The target is a PRD domain-containing protein from Dielma fastidiosa, possibly a single domain of it: MENFNNNLIDEVIKERSAGWQDFSQENEKQICKLGERVFAACSELGIPFDKTAGITFMTHLTTLYERLFRTHEVIEIEAELYDQIDEDLMDLSSKISQLIELLLNCKLDRSECFLIATHLGSMRERINQNLND

The starting binder is a nanobody of 118 residues: QVKLEESGGGLVQAGGSLRLSCAASGRDLDYYSIGWFRQTPGKERELVAAIIPLIRKIHYADSVKGRFTISRDNAKSTVYLQMNSLKPEDTAVYYCAALSLETVKRYWGPGTQVTVSS

The site is largely helical, with an acidic loop bearing the target's Glu76 and Glu78. The nanobody's CDR2 lies against the target's Leu81, Gln84 and Thr118, its CDR3 reaches Thr59, Thr63, Ile75 and Leu115, and its framework residues Phe37 and Leu47 rest on Glu78. Numbering is sequential along each chain and follows no antibody scheme.

All structures and outcomes here are predictions from a structural model, plausible but untested by experiment. Each candidate makes one swap in the parent sequence, the best binder so far, and is compared with it.

## Ala50Phe

Ala50, in CDR2, only grazes the target's Leu81. Modelled in complex, the Ala50Phe variant is seemingly a weaker binder, and the swap is dropped. No reliable pose emerges, perhaps because the position lacks room for an aromatic ring.

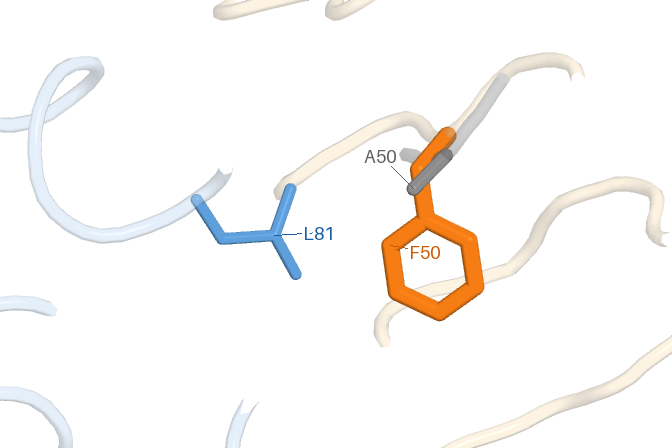
Ala50Phe beside the target's Leu81, with the old side chain gray, the new one orange and target residues blue. In every panel, a dashed line is a polar contact in that particular model; a bond that most other predictions lack is treated as absent in the text.

## Lys57Arg

Lys57, also in CDR2, brushes the target's Gln84. Changing it to arginine seems to do nothing for predicted binding. Arg57 hydrogen-bonds to the Gln84 backbone and forms a salt bridge with the target's Asp86, but such bonds may barely repay the water they displace. Lysine stays.

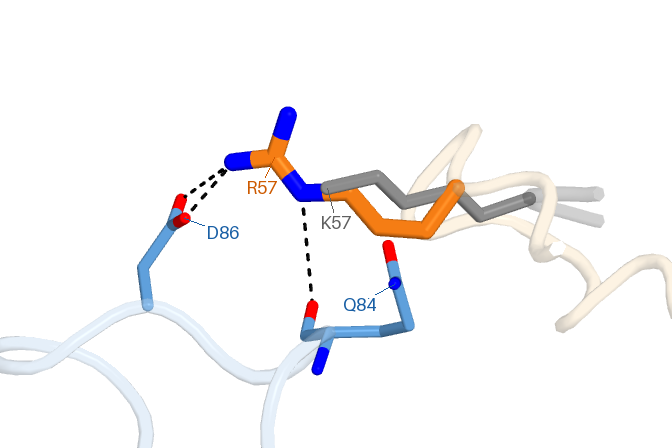
Lys57Arg with the target's Gln84 and Asp86.

## Glu102Pro

Glu102, in CDR3, rests on the target's Thr59 and makes a backbone hydrogen bond to Thr63. With proline, computed binding holds steady, and the parent sequence stands. Pro102 lies against the target's Thr56 and Thr59, trading the Thr63 bond for one between its backbone and that of His60. The acidic group appears dispensable.

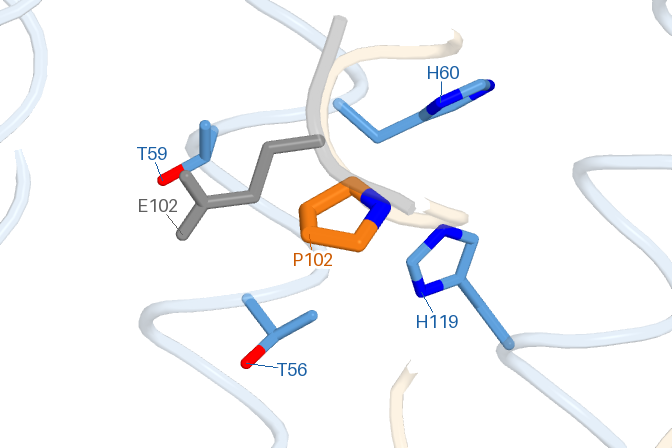
Glu102Pro with the target's Thr56, Thr59, His60 and His119.

## Arg106Thr

Arg106, in CDR3, forms a salt bridge with the target's Glu78 and a hydrogen bond to the Glu76 backbone. For Arg106Thr, we would expect binding far weaker than the parent sequence's. The model cannot place the binder with confidence, probably because short, neutral threonine lacks the reach and charge to hold the acidic loop. Arginine is retained.

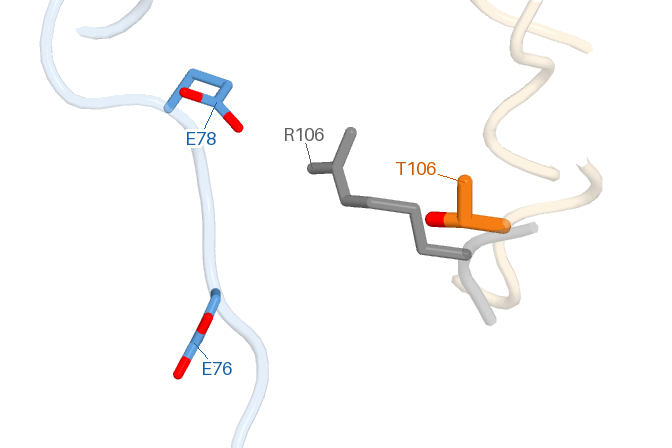
Arg106Thr with the target's Glu76 and Glu78.

## Glu102Leu

Leucine replaces Glu102, which contacts the target's Thr59 and Thr63. There is reason to expect binding to be neither stronger nor weaker, so the swap is set aside. Leu102 preserves both the packing and the backbone bond, again suggesting that charge matters little here.

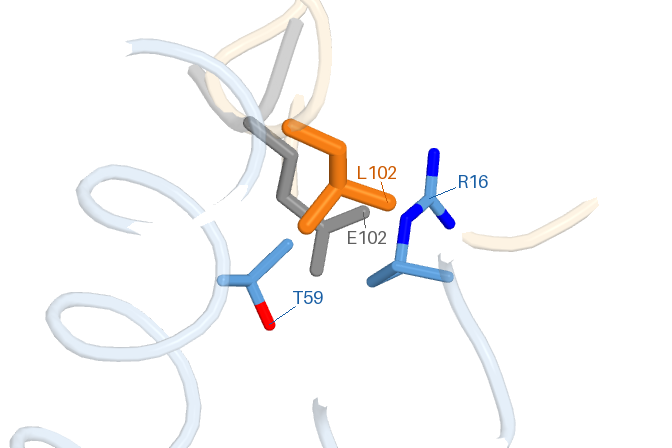
Glu102Leu with the target's Arg16 and Thr59.

## Leu54Asn

Leu54, in CDR2, lies against the target's Thr118 and His119. In simulations, Leu54Asn binds about as favorably as the parent sequence and is not adopted. Asn54 touches the target's Thr118 and Ser122 and hydrogen-bonds to the Thr118 backbone, so polar contact may compensate for lost hydrophobic surface.

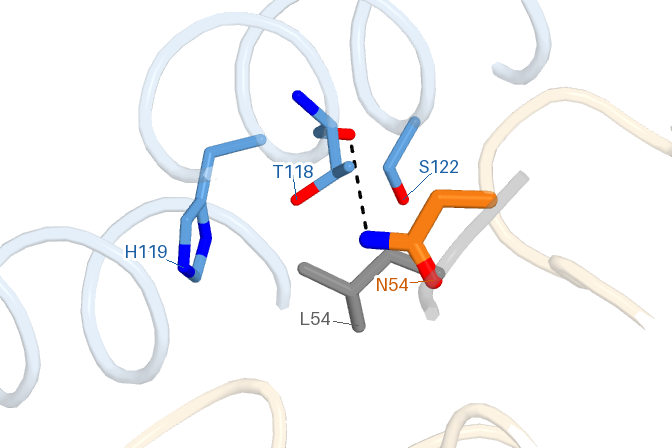
Leu54Asn with the target's Thr118, His119 and Ser122.

## Leu101Arg

Leu101, in CDR3, skims the target's His60 and His119. The modelled Leu101Arg variant is seemingly no different as a binder, and leucine remains. Arg101 makes backbone hydrogen bonds to both histidines and bonds to the target's Thr118 backbone. The binder's Leu54 and Ile55 lose some packing, however, which may cancel the gain.

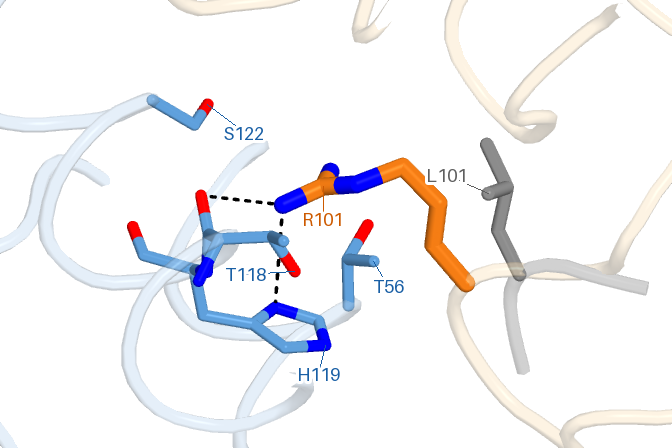
Leu101Arg with the target's Thr56, Thr118, His119 and Ser122.

## Ser33Ile

Ser33, in CDR1, has no lasting contact with the target. The change to isoleucine seems to help predicted binding greatly, and this candidate becomes the parent sequence. Ile33 reaches the target's Phe114, and covering that aromatic ring with a hydrophobic side chain is the likely benefit. Elsewhere, the binder's Tyr31 meets the target's Thr56 and Leu101 gains a backbone bond to the target's His60, while Leu54 loses its earlier packing.

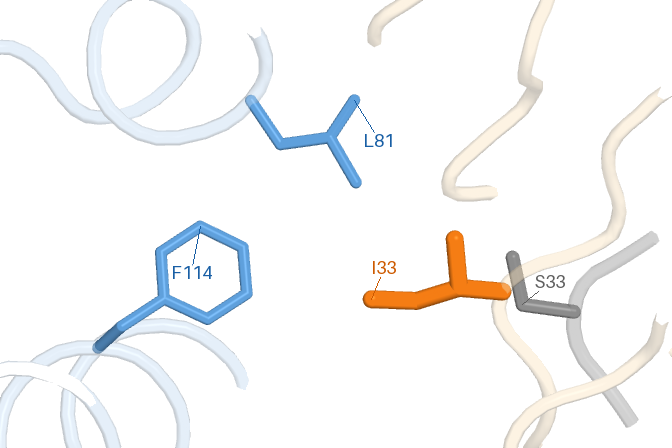
Ser33Ile with the target's Leu81 and Phe114.

## Ile52Val

Ile52, in CDR2, sits against the target's Gln84. With valine, computed binding deteriorates, and the swap is discarded. Val52 loses that contact and only grazes the target's Thr118, suggesting that isoleucine's extra carbon is needed to span the gap.

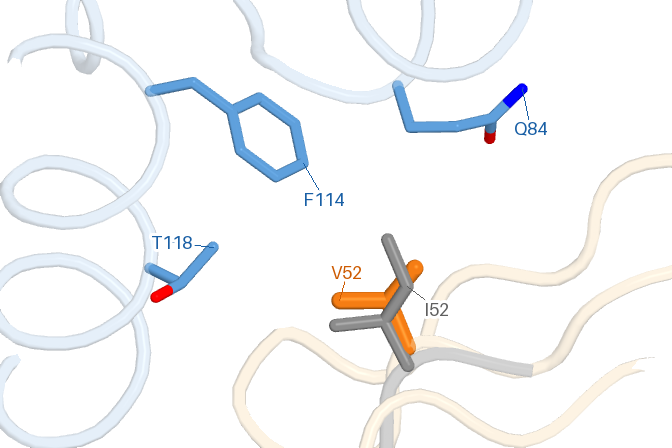
Ile52Val with the target's Gln84, Phe114 and Thr118.

## Val104Leu

Val104, in CDR3, nestles among the target's Arg67, Ile75 and Leu115. For Val104Leu, we would expect much weaker binding, so valine stays. Leu104 touches the same residues, and the contacts alone do not explain the loss. The larger side chain may crowd a confined space.

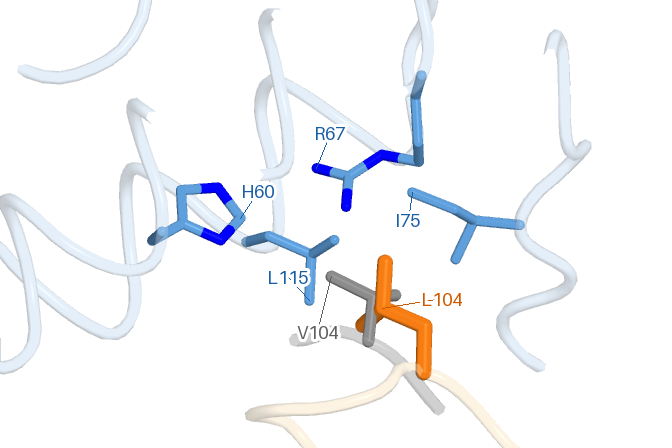
Val104Leu with the target's His60, Arg67, Ile75 and Leu115.

## Arg56His

Arg56, in CDR2, makes only glancing contact with the target's Glu125 and Gln129. There is reason to expect that Arg56His leaves binding much as it is, and the parent sequence stands. His56 settles against Glu125, but this contact, probably peripheral, appears to add little.

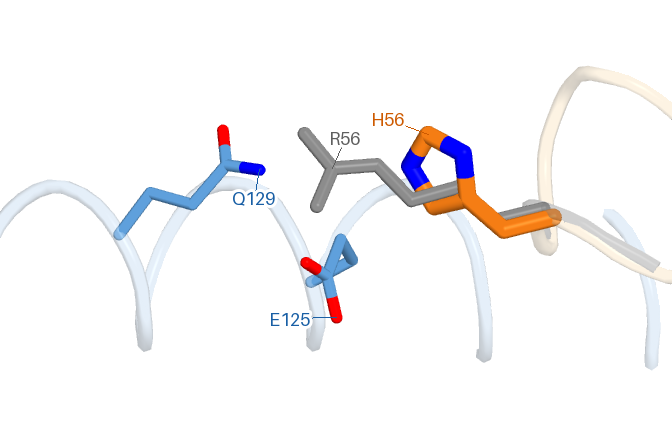
Arg56His with the target's Glu125 and Gln129.

## Lys57Arg with Ile33

Lys57 now rests on the target's Gln84. In simulations, the arginine variant binds as favorably as the parent sequence and is not kept. Arg57 makes the same contact, as might be expected of another long, basic side chain.

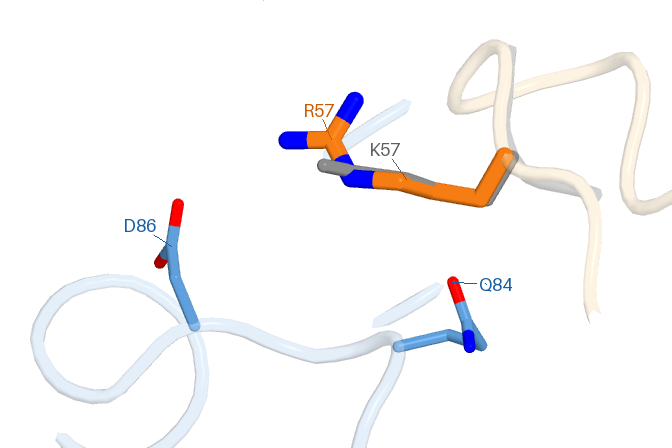
Lys57Arg with the target's Gln84 and Asp86.

## His59Lys

His59, in CDR2, lies across the target's Glu80, Leu81 and Gln84. Modelled in complex, His59Lys is seemingly an equivalent binder, so histidine remains. Lys59 keeps these contacts and adds a salt bridge to the target's Asp83, which may be too exposed to solvent to contribute much.

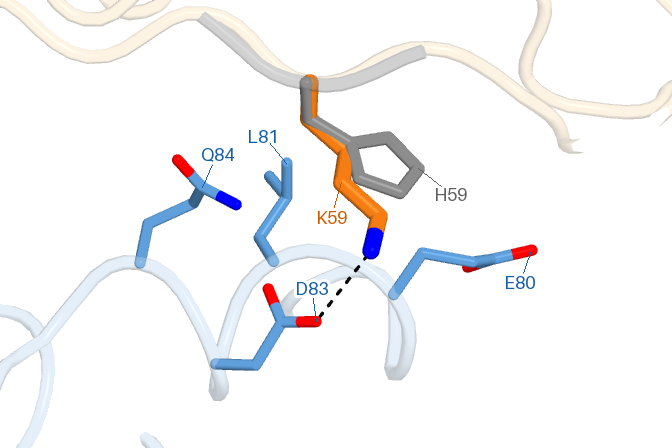
His59Lys with the target's Glu80, Leu81, Asp83 and Gln84.

## Ile33Gly

Ile33 covers the target's Phe114. The change to glycine seems to hurt predicted binding, and isoleucine is retained. Gly33, like serine before it, makes no stable contact. The binder's Ile52 picks up the target's Leu81 and Phe114, but apparently cannot make up for the missing side chain.

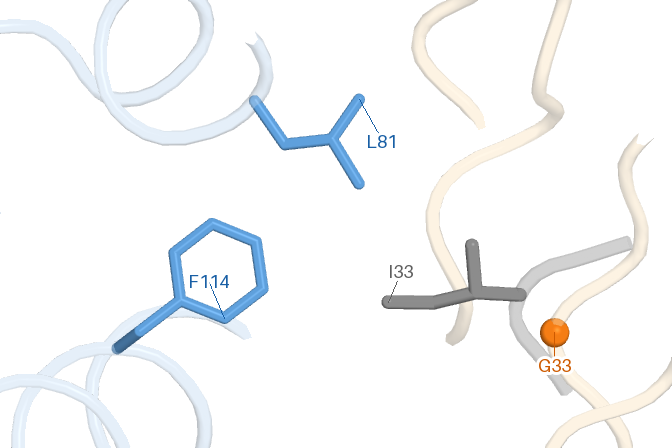
Ile33Gly with the target's Leu81 and Phe114.

## Val104Ala

Alanine replaces Val104, the neighbor of the target's Arg67, Ile75 and Leu115. Computed binding improves, and this candidate becomes the parent sequence. Ala104 touches only Ile75, while the binder's Thr103 gains a backbone hydrogen bond to Arg67. A smaller side chain probably lets CDR3 sit more comfortably, which would also account for leucine's result.

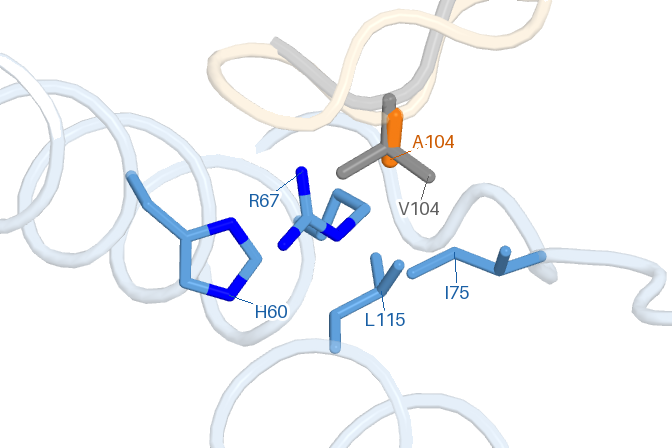
Val104Ala with the target's His60, Arg67, Ile75 and Leu115.

## Lys57Arg with Ile33 and Ala104

Here Lys57 touches the target's Gln84 and forms a salt bridge with Asp86. For Lys57Arg, we would expect binding on par with the parent sequence's, and lysine stays. Arg57 keeps the Gln84 contact without the bridge, implying that this charge pair counts for little.

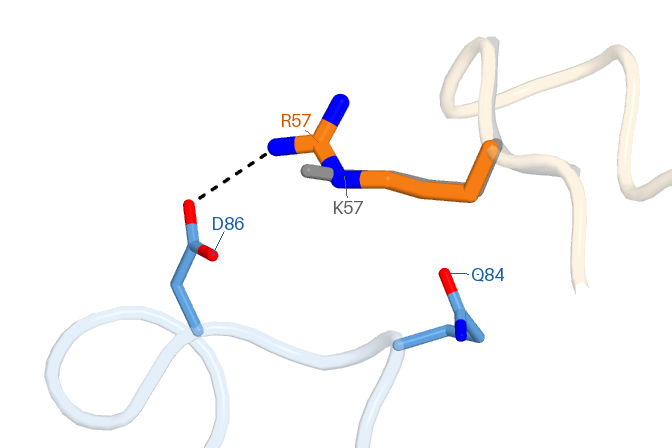
Lys57Arg with the target's Gln84 and Asp86.

## Ala104Ile

Ala104 rests on the target's Ile75. There is reason to expect that Ala104Ile makes binding far weaker, so alanine remains. Ile104 contacts the target's Arg67 as well as Ile75, but the binder's Thr103 loses its packing on the target's Thr63 and its bond to Arg67. Bulk here seems to displace the adjoining stretch of CDR3.

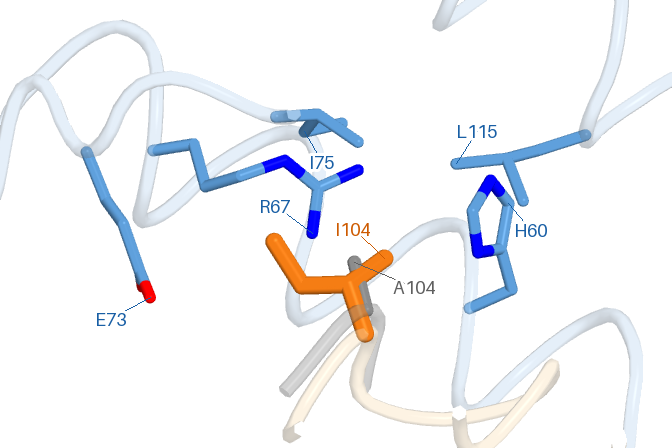
Ala104Ile with the target's His60, Arg67, Glu73, Ile75 and Leu115.

## Ile58Thr

Ile58, in CDR2, scarcely reaches the target's Gln84. In simulations, Ile58Thr binds as favorably as the parent sequence and is not adopted. Thr58 is similarly remote, so its polarity probably has little bearing on the interface.

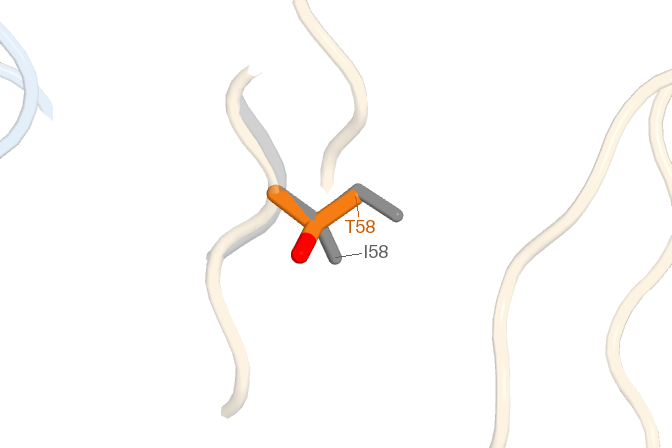
Ile58Thr, with no target residue close enough to be drawn.

## What the target wants from a binder

The best design carries Ser33Ile and Val104Ala, has a confidently modelled interface, and is predicted to bind far better than the starting nanobody: QVKLEESGGGLVQAGGSLRLSCAASGRDLDYYIIGWFRQTPGKERELVAAIIPLIRKIHYADSVKGRFTISRDNAKSTVYLQMNSLKPEDTAVYYCAALSLETAKRYWGPGTQVTVSS

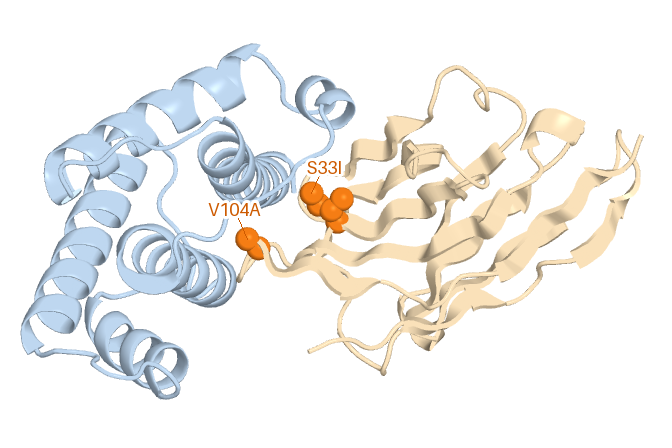
The final complex, with the target pale blue, the binder pale orange and the side chains that differ from the start as orange spheres.

The predictions favor a hydrophobic side chain at binder position 33 to cover the target's Phe114, and a small one at 104, beside the target's Ile75. They also favor arginine at 106 to hold the target's Glu76 and Glu78, isoleucine at 52 to reach its Gln84, and alanine over phenylalanine at 50.

Binder residues 101 to 103 complete the CDR3 interface through packing and backbone hydrogen bonds to the target's His60, Thr63, Arg67 and His119. Reliance on the backbone may explain why 101 and 102 tolerate quite different side chains. Positions 54, 56, 57, 58 and 59 also accept the swaps tried, and new salt bridges from 57 or 59 bring no predicted gain.

The models argue against adding bulk at binder positions 50 and 104, shortening the side chains at 33 and 52, and giving up the long, positively charged residue at 106.